# Designing a minibinder for a DUF1871 protein

A lone arginine stands among the acidic and hydrophobic residues of this site on a DUF1871 domain-containing protein from Bacillota. All structures and binding outcomes here are predictions, with no experiments behind them.

Target: MNKIHVSQIINEWDPIALLSHAPTDEYEIEIKLIIDSLEKSRTTDELANNIYEIFSKRFGTDVFTKQYQECIEVAKKILRI

Starting binder: SPEMLEIRKLVKYAENDLELFQLNPSRKKETLEFLKKDSKILEEGKEKNKDSPELVKSYNDALQLYYNIMEEVKSN

The two are predicted to dock like this:
Amino acid sequence: MNKIHVSQIINEWDPIALLSHAPTDEYEIEIKLIIDSLEKSRTTDELANNIYEIFSKRFGTDVFTKQYQECIEVAKKILRI
Amino acid sequence: SPEMLEIRKLVKYAENDLELFQLNPSRKKETLEFLKKDSKILEEGKEKNKDSPELVKSYNDALQLYYNIMEEVKSN
């Protein structure tokens, strides 16, 4: 259930345009890392920071150009706020 | 430059494709299709920018990475 919810949000967001390249499972690594972090993230800010760090570390900030505020909006959707 | 940003993006795509293949080798065919598609984008970009030796070198370096990854995927 949480995996399906997180996957829908991340795939809709498509922050590095992977889905124009490939099918919807191309964010599977990032989605797993986000789900794992949900066990320890208690606030919107903690989850947003984890999302930002996951994507910026995996793709670099020259490819992942989304701002932290956008990660807050994604975190709110995941937390259903 | 927008061409260099595109090249770096396509390099990250290929590295991600290889990593996903290593986690799930059953996606071999799909992985090779994605790599082939994106290598054609690099080939077309190289032709469009053939008057820039710096860009041609960057396209060739990315294409070599693509061909090396494709060979690794084919061999496993």

Each mutant of the 76-residue binder is built on the current lead and compared with it. Only improvements are carried forward.

## The histidine loop and its surroundings

Q: Binder Tyr13 hydrogen-bonds to the target backbone at Ile16 and Ala17 and rests against Ile16, Leu18 and His21. Binder Pro2 and Asn60 make no lasting contact. Is predicted binding up, down or flat after P2K/Y13F/N60D?

A: Flat. Phe13 keeps the packing without the hydrogen bonds, suggesting that the hydroxyl adds little.

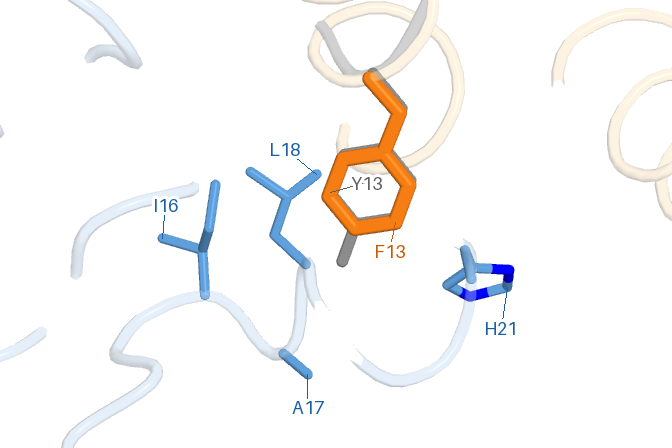
Y13F beside target Ile16, Ala17, Leu18 and His21, with the old side chain gray, the new orange and target residues blue. Dashes in these pictures mark polar contacts in a single prediction; the text counts only contacts that most of the models share.

Q: Near binder Tyr13, Asn16 hydrogen-bonds to target Arg58 and touches Phe59, while binder Phe34 covers target His21, Ala22 and Pro23. Does Y13W/N16S/F34L gain affinity?

A: No, it reduces predicted affinity. No reliable binding arrangement emerges, and no single substitution can be blamed.

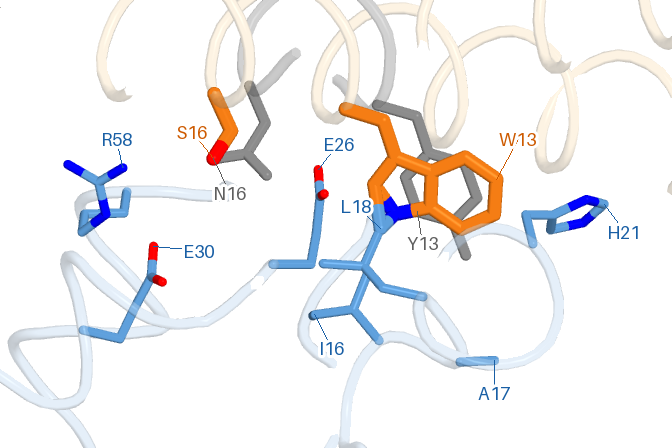
Y13W and N16S near target Leu18, His21 and Arg58.

Q: Y13I alone replaces the ring lying against target Ile16, Leu18 and His21. Would you call it a gain or a loss?

A: Seemingly neither; the prediction is a wash. Ile13 still touches Leu18 and His21 but loses the backbone bonds. Binder Lys9 picks up target Ile16's backbone, among other shifts that may compensate.

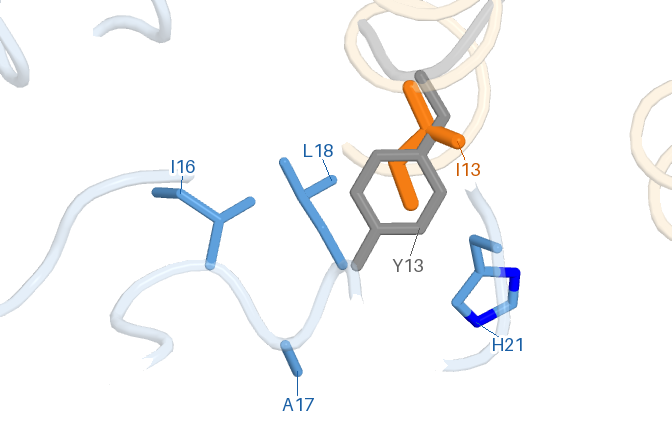
Y13I beside target Ile16, Leu18 and His21.

Q: Binder Lys37 only grazes target Ser20 and His21. Does K37H retain less affinity than the current lead?

A: Yes, it is predicted to retain less, and its placement becomes uncertain. Such faint contacts do not explain the loss.

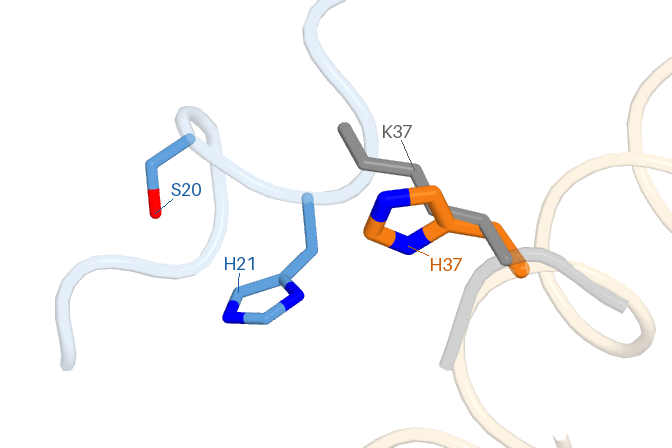
K37H beside target Ser20 and His21.

Q: Binder Tyr13 and Phe34 both meet target His21, and binder Leu23 leans on target Ile29. Is the computed effect of Y13G/L23F/F34Y on affinity positive, negative or null?

A: Negative, with no dependable model of the complex. Glycine removes packing and may loosen the helix, but either enlarged side chain could also interfere.

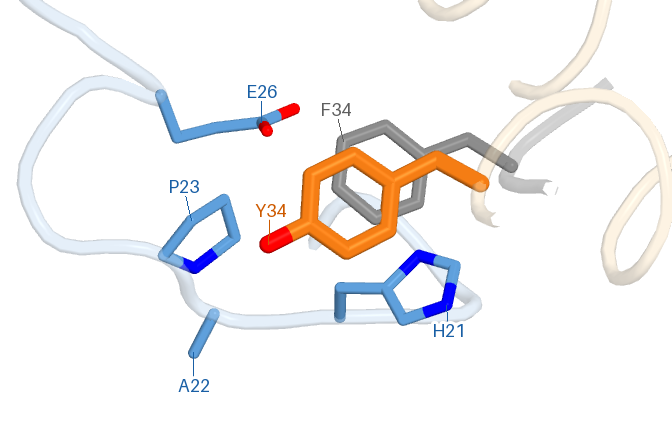
F34Y beside target His21, Ala22 and Pro23.

## Around target Arg58 and Asp62

Q: Binder Glu19 forms a salt bridge with target Arg58 and touches Ile29. Would I regret ordering E19D?

A: No, predicted binding improves greatly, and this mutant becomes the current lead. Asp19 has the same partners, so the contacts alone do not explain the gain. Its shorter side chain may hold the salt bridge with less flexibility to give up.

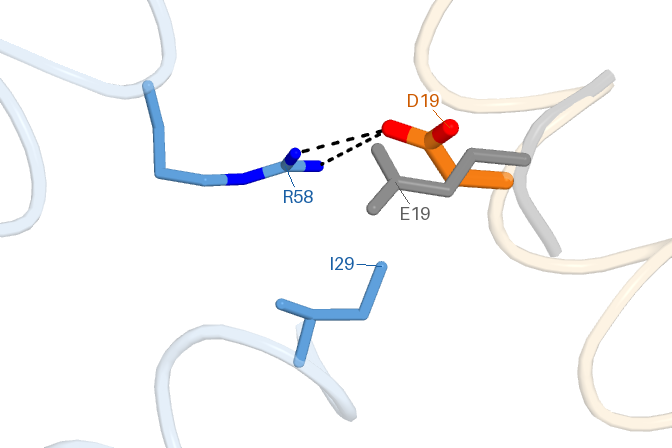
E19D beside target Ile29 and Arg58.

Q: Binder Arg8 makes a salt bridge with target Asp62. Up, down or flat: modelled binding after R8E?

A: Far down, and the binder finds no convincing placement. Reversing the charge probably turns attraction into repulsion.

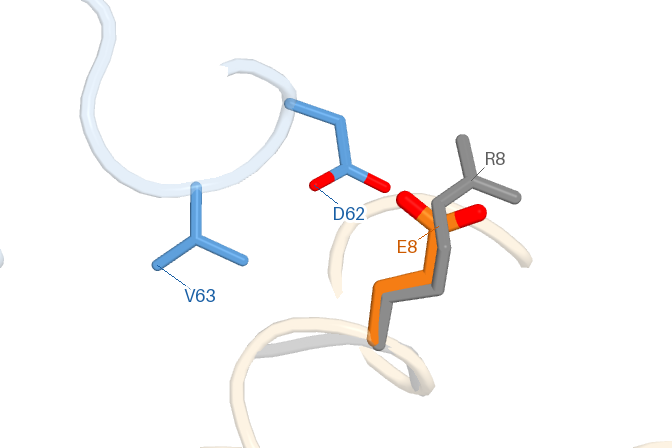
R8E, overlaid on the earlier pose, near target Asp62 and Val63.

Q: Binder Tyr13 bonds to the target's histidine loop, Asn16 to target Arg58 and the Glu26 backbone, and Asp19 pairs with that same arginine. Is Y13F/N16H/D19E a gain-of-affinity mutant?

A: No, predicted affinity falls sharply. Phe13 loses the backbone bonds, while His16 and Glu19 keep their predecessors' partners. Undoing E19D is a likely contributor, though this mutant does not isolate it.

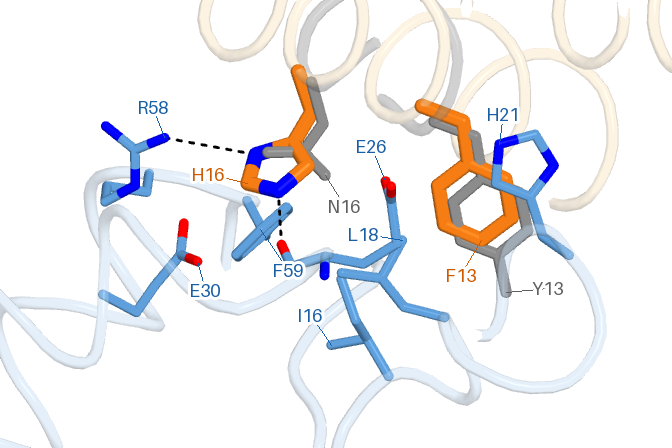
N16H and Y13F near target Leu18, His21, Arg58 and Phe59.

## Both ends of the interface

Q: Binder Asp17 and Asp38 hydrogen-bond to target His21, the former close to the like charge of target Glu26. Binder Lys37 bonds to target Ser20's backbone. In your view, is D17Q/K37L/D38M a gain or a loss?

A: Seemingly a large loss in computed binding. Gln17 skims target Pro23, Leu37 skims His21, and Met38 rests on that histidine. Binder Tyr13 also loses its backbone bonds and its His21 contact. Together, the original polar residues may hold this loop in register.

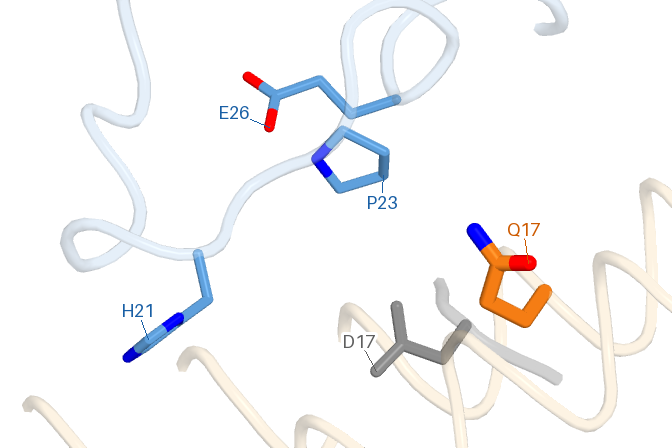
D17Q near target His21, Pro23 and Glu26.

Q: At the other end, binder Leu5 hardly reaches target Asp62. Does L5Y retain less affinity than the current lead?

A: No, it is predicted to hold more, and L5Y joins E19D in the lead. Tyr5 lies against target Val63 and hydrogen-bonds to its backbone. Binder Lys12 also reaches Val63, although Asp19 leaves target Ile29. Tyrosine's length and hydroxyl probably help fasten this edge.

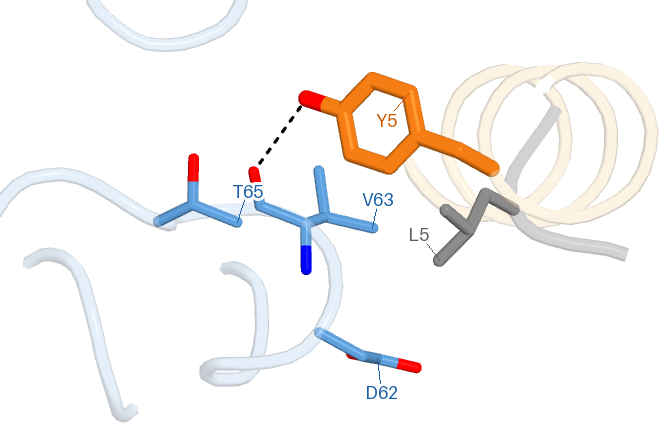
L5Y beside target Asp62, Val63 and Thr65.

## Along the binder's first helix

Q: Binder Asn16 bonds to target Arg58 and the Glu26 backbone and touches Phe59. Is the predicted effect of N16H on affinity positive, negative or null?

A: Negative. His16 keeps those contacts and adds target Leu18, but binder Tyr5 and Tyr13 lose their packing against target Val63 and Ile16, respectively. With these neighbors, the larger ring may nudge the helix out of place.

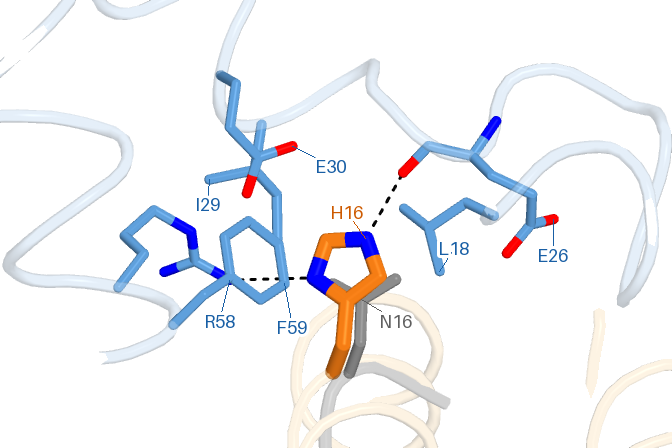
N16H among target Leu18, Glu26, Arg58 and Phe59.

Q: Binder Asp19 pairs with target Arg58. Is D19L something I'd regret ordering?

A: Probably; expected binding gets much worse. Leu19 touches target Ile29 but cannot form the salt bridge, and binder Asn16 loses its bond to target Glu26. Hydrophobic contact seems a poor exchange for the charge pair.

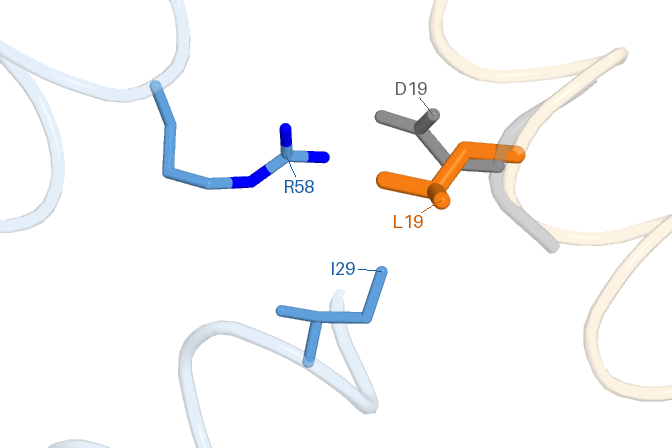
D19L beside target Ile29 and Arg58.

Q: With Tyr5 in place, binder Arg8 both lies against target Asp62 and pairs with its charge. Does R8E send predicted binding up, down or nowhere in this setting?

A: Steeply down, again without a trustworthy complex. Tyr5 apparently cannot offset two facing negative charges.

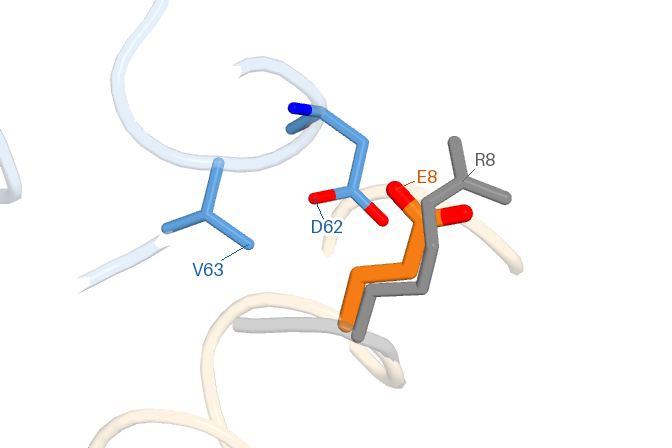
R8E, overlaid on the earlier pose, beside target Asp62 and Val63.

Q: Binder Leu20 nestles against target Glu26 and Ile29. Would you judge L20F a gain or a loss?

A: Seemingly a heavy loss in predicted binding. Phe20 leaves Ile29 and sits on target Pro23, Asp25 and Glu26. New hydrogen bonds appear nearby, but binder Arg27 loses its salt bridge to Glu26. The ring may be too bulky for leucine's place, ending up on a more polar surface.

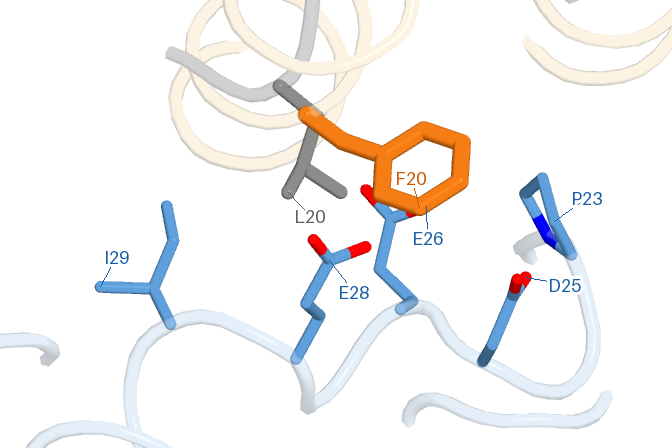
L20F among target Pro23, Asp25, Glu26 and Ile29.

Q: R8I puts a branched hydrophobic residue where arginine pairs with target Asp62. Does it retain less affinity than the current lead?

A: Yes, far less by prediction, and no clear docking emerges. Isoleucine adds no repelling charge, so losing the arginine appears damaging in itself.

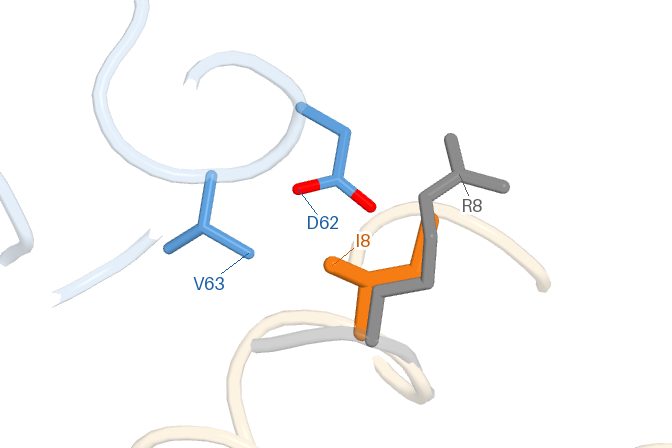
R8I, overlaid on the earlier pose, near target Asp62 and Val63.

## The loops bearing target Ala22 and Asp62

Q: Binder Phe34, on the second helix, now rests on target Ala22. Is F34Q's modelled effect on affinity a drop?

A: Yes, the mutant retains less. Gln34 touches target His21 and Ala22 and bonds to the His21 backbone. That bond may not repay the cost of stripping water from an amide.

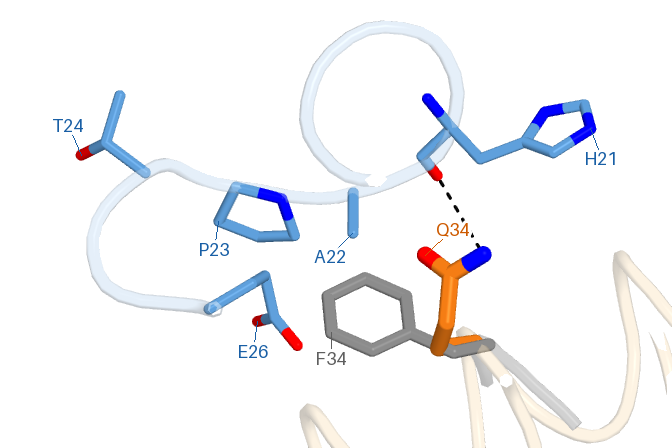
F34Q beside target His21, Ala22 and Pro23.

Q: R8M replaces the salt-bridge partner of target Asp62 with a long, flexible, neutral side chain. Is its effect on predicted affinity positive, negative or null?

A: Strongly negative, with the binder's position unresolved. Acidic, branched and flexible replacements all fare badly, which points to arginine's positive charge.

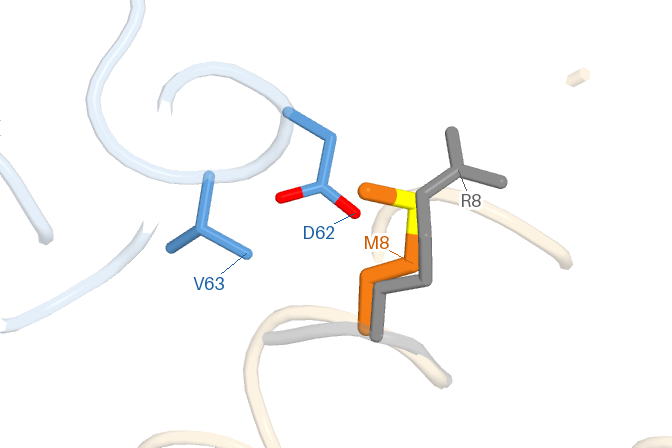
R8M, overlaid on the earlier pose, near target Asp62 and Val63.

Q: Binder Asn16 contacts target Glu26, Arg58 and Phe59, binder Asp17 sits near Glu26's like charge, and binder Phe34 touches target Ala22. Would I regret ordering N16H/D17S/F34L?

A: No, predicted binding improves, and all three are kept. His16 adds target Leu18, Ser17 brushes target Asp25, and Leu34 keeps Ala22. Binder Leu20 shifts from Glu26 to Asp25, while binder Arg27 gains a salt bridge to Asp25 and a bond to target Thr24's backbone. Since N16H alone is harmful, relief of charge repulsion at position 17 or the smaller residue at 34 may matter, but neither is isolated.

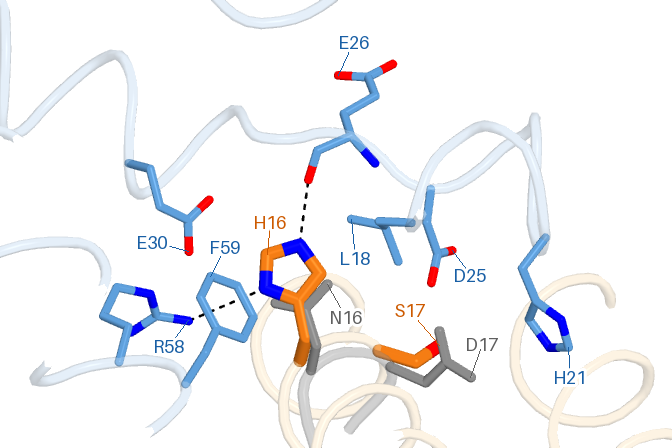
N16H and D17S near target Leu18, Asp25, Glu26 and Arg58.

## The whole interface

The best design carries L5Y/N16H/D17S/E19D/F34L. Its interface is confidently modelled, and its predicted binding is far better than the starting binder's.

Final binder: SPEMYEIRKLVKYAEHSLDLFQLNPSRKKETLELLKKDSKILEEGKEKNKDSPELVKSYNDALQLYYNIMEEVKSN

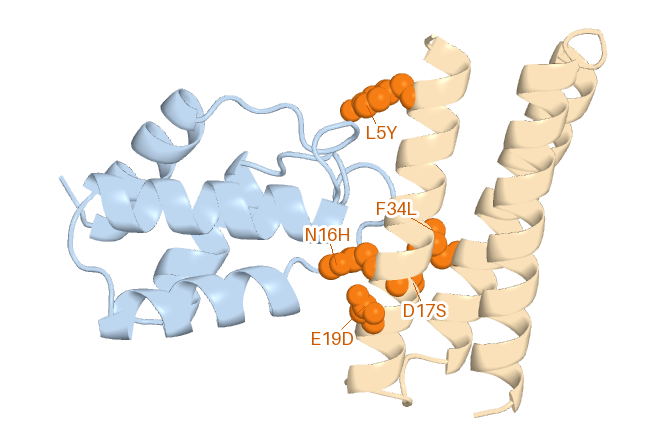
The final complex, with the target pale blue, the binder pale orange and substituted side chains as orange spheres.

The predictions favor a binder whose first helix carries two charge pairs: Arg8 against target Asp62, and the short Asp19 against target Arg58. They also favor Tyr5 reaching target Val63's backbone, Leu20 against target Ile29, and a hydrophobic residue at 34 over target Ala22. Binder position 13 tolerates tyrosine, phenylalanine or isoleucine, at least in the starting design, whereas His16 is favored only alongside Ser17 and Leu34.

They disfavor acidic or hydrophobic replacements for Arg8, glutamate or leucine at 19, phenylalanine at 20, glutamine at 34, histidine at 37, and the combined removal of the binder's hydrogen bonds to target Ser20 and His21. Extra contacts alone are a poor guide, since several mutants add them and still lose predicted affinity.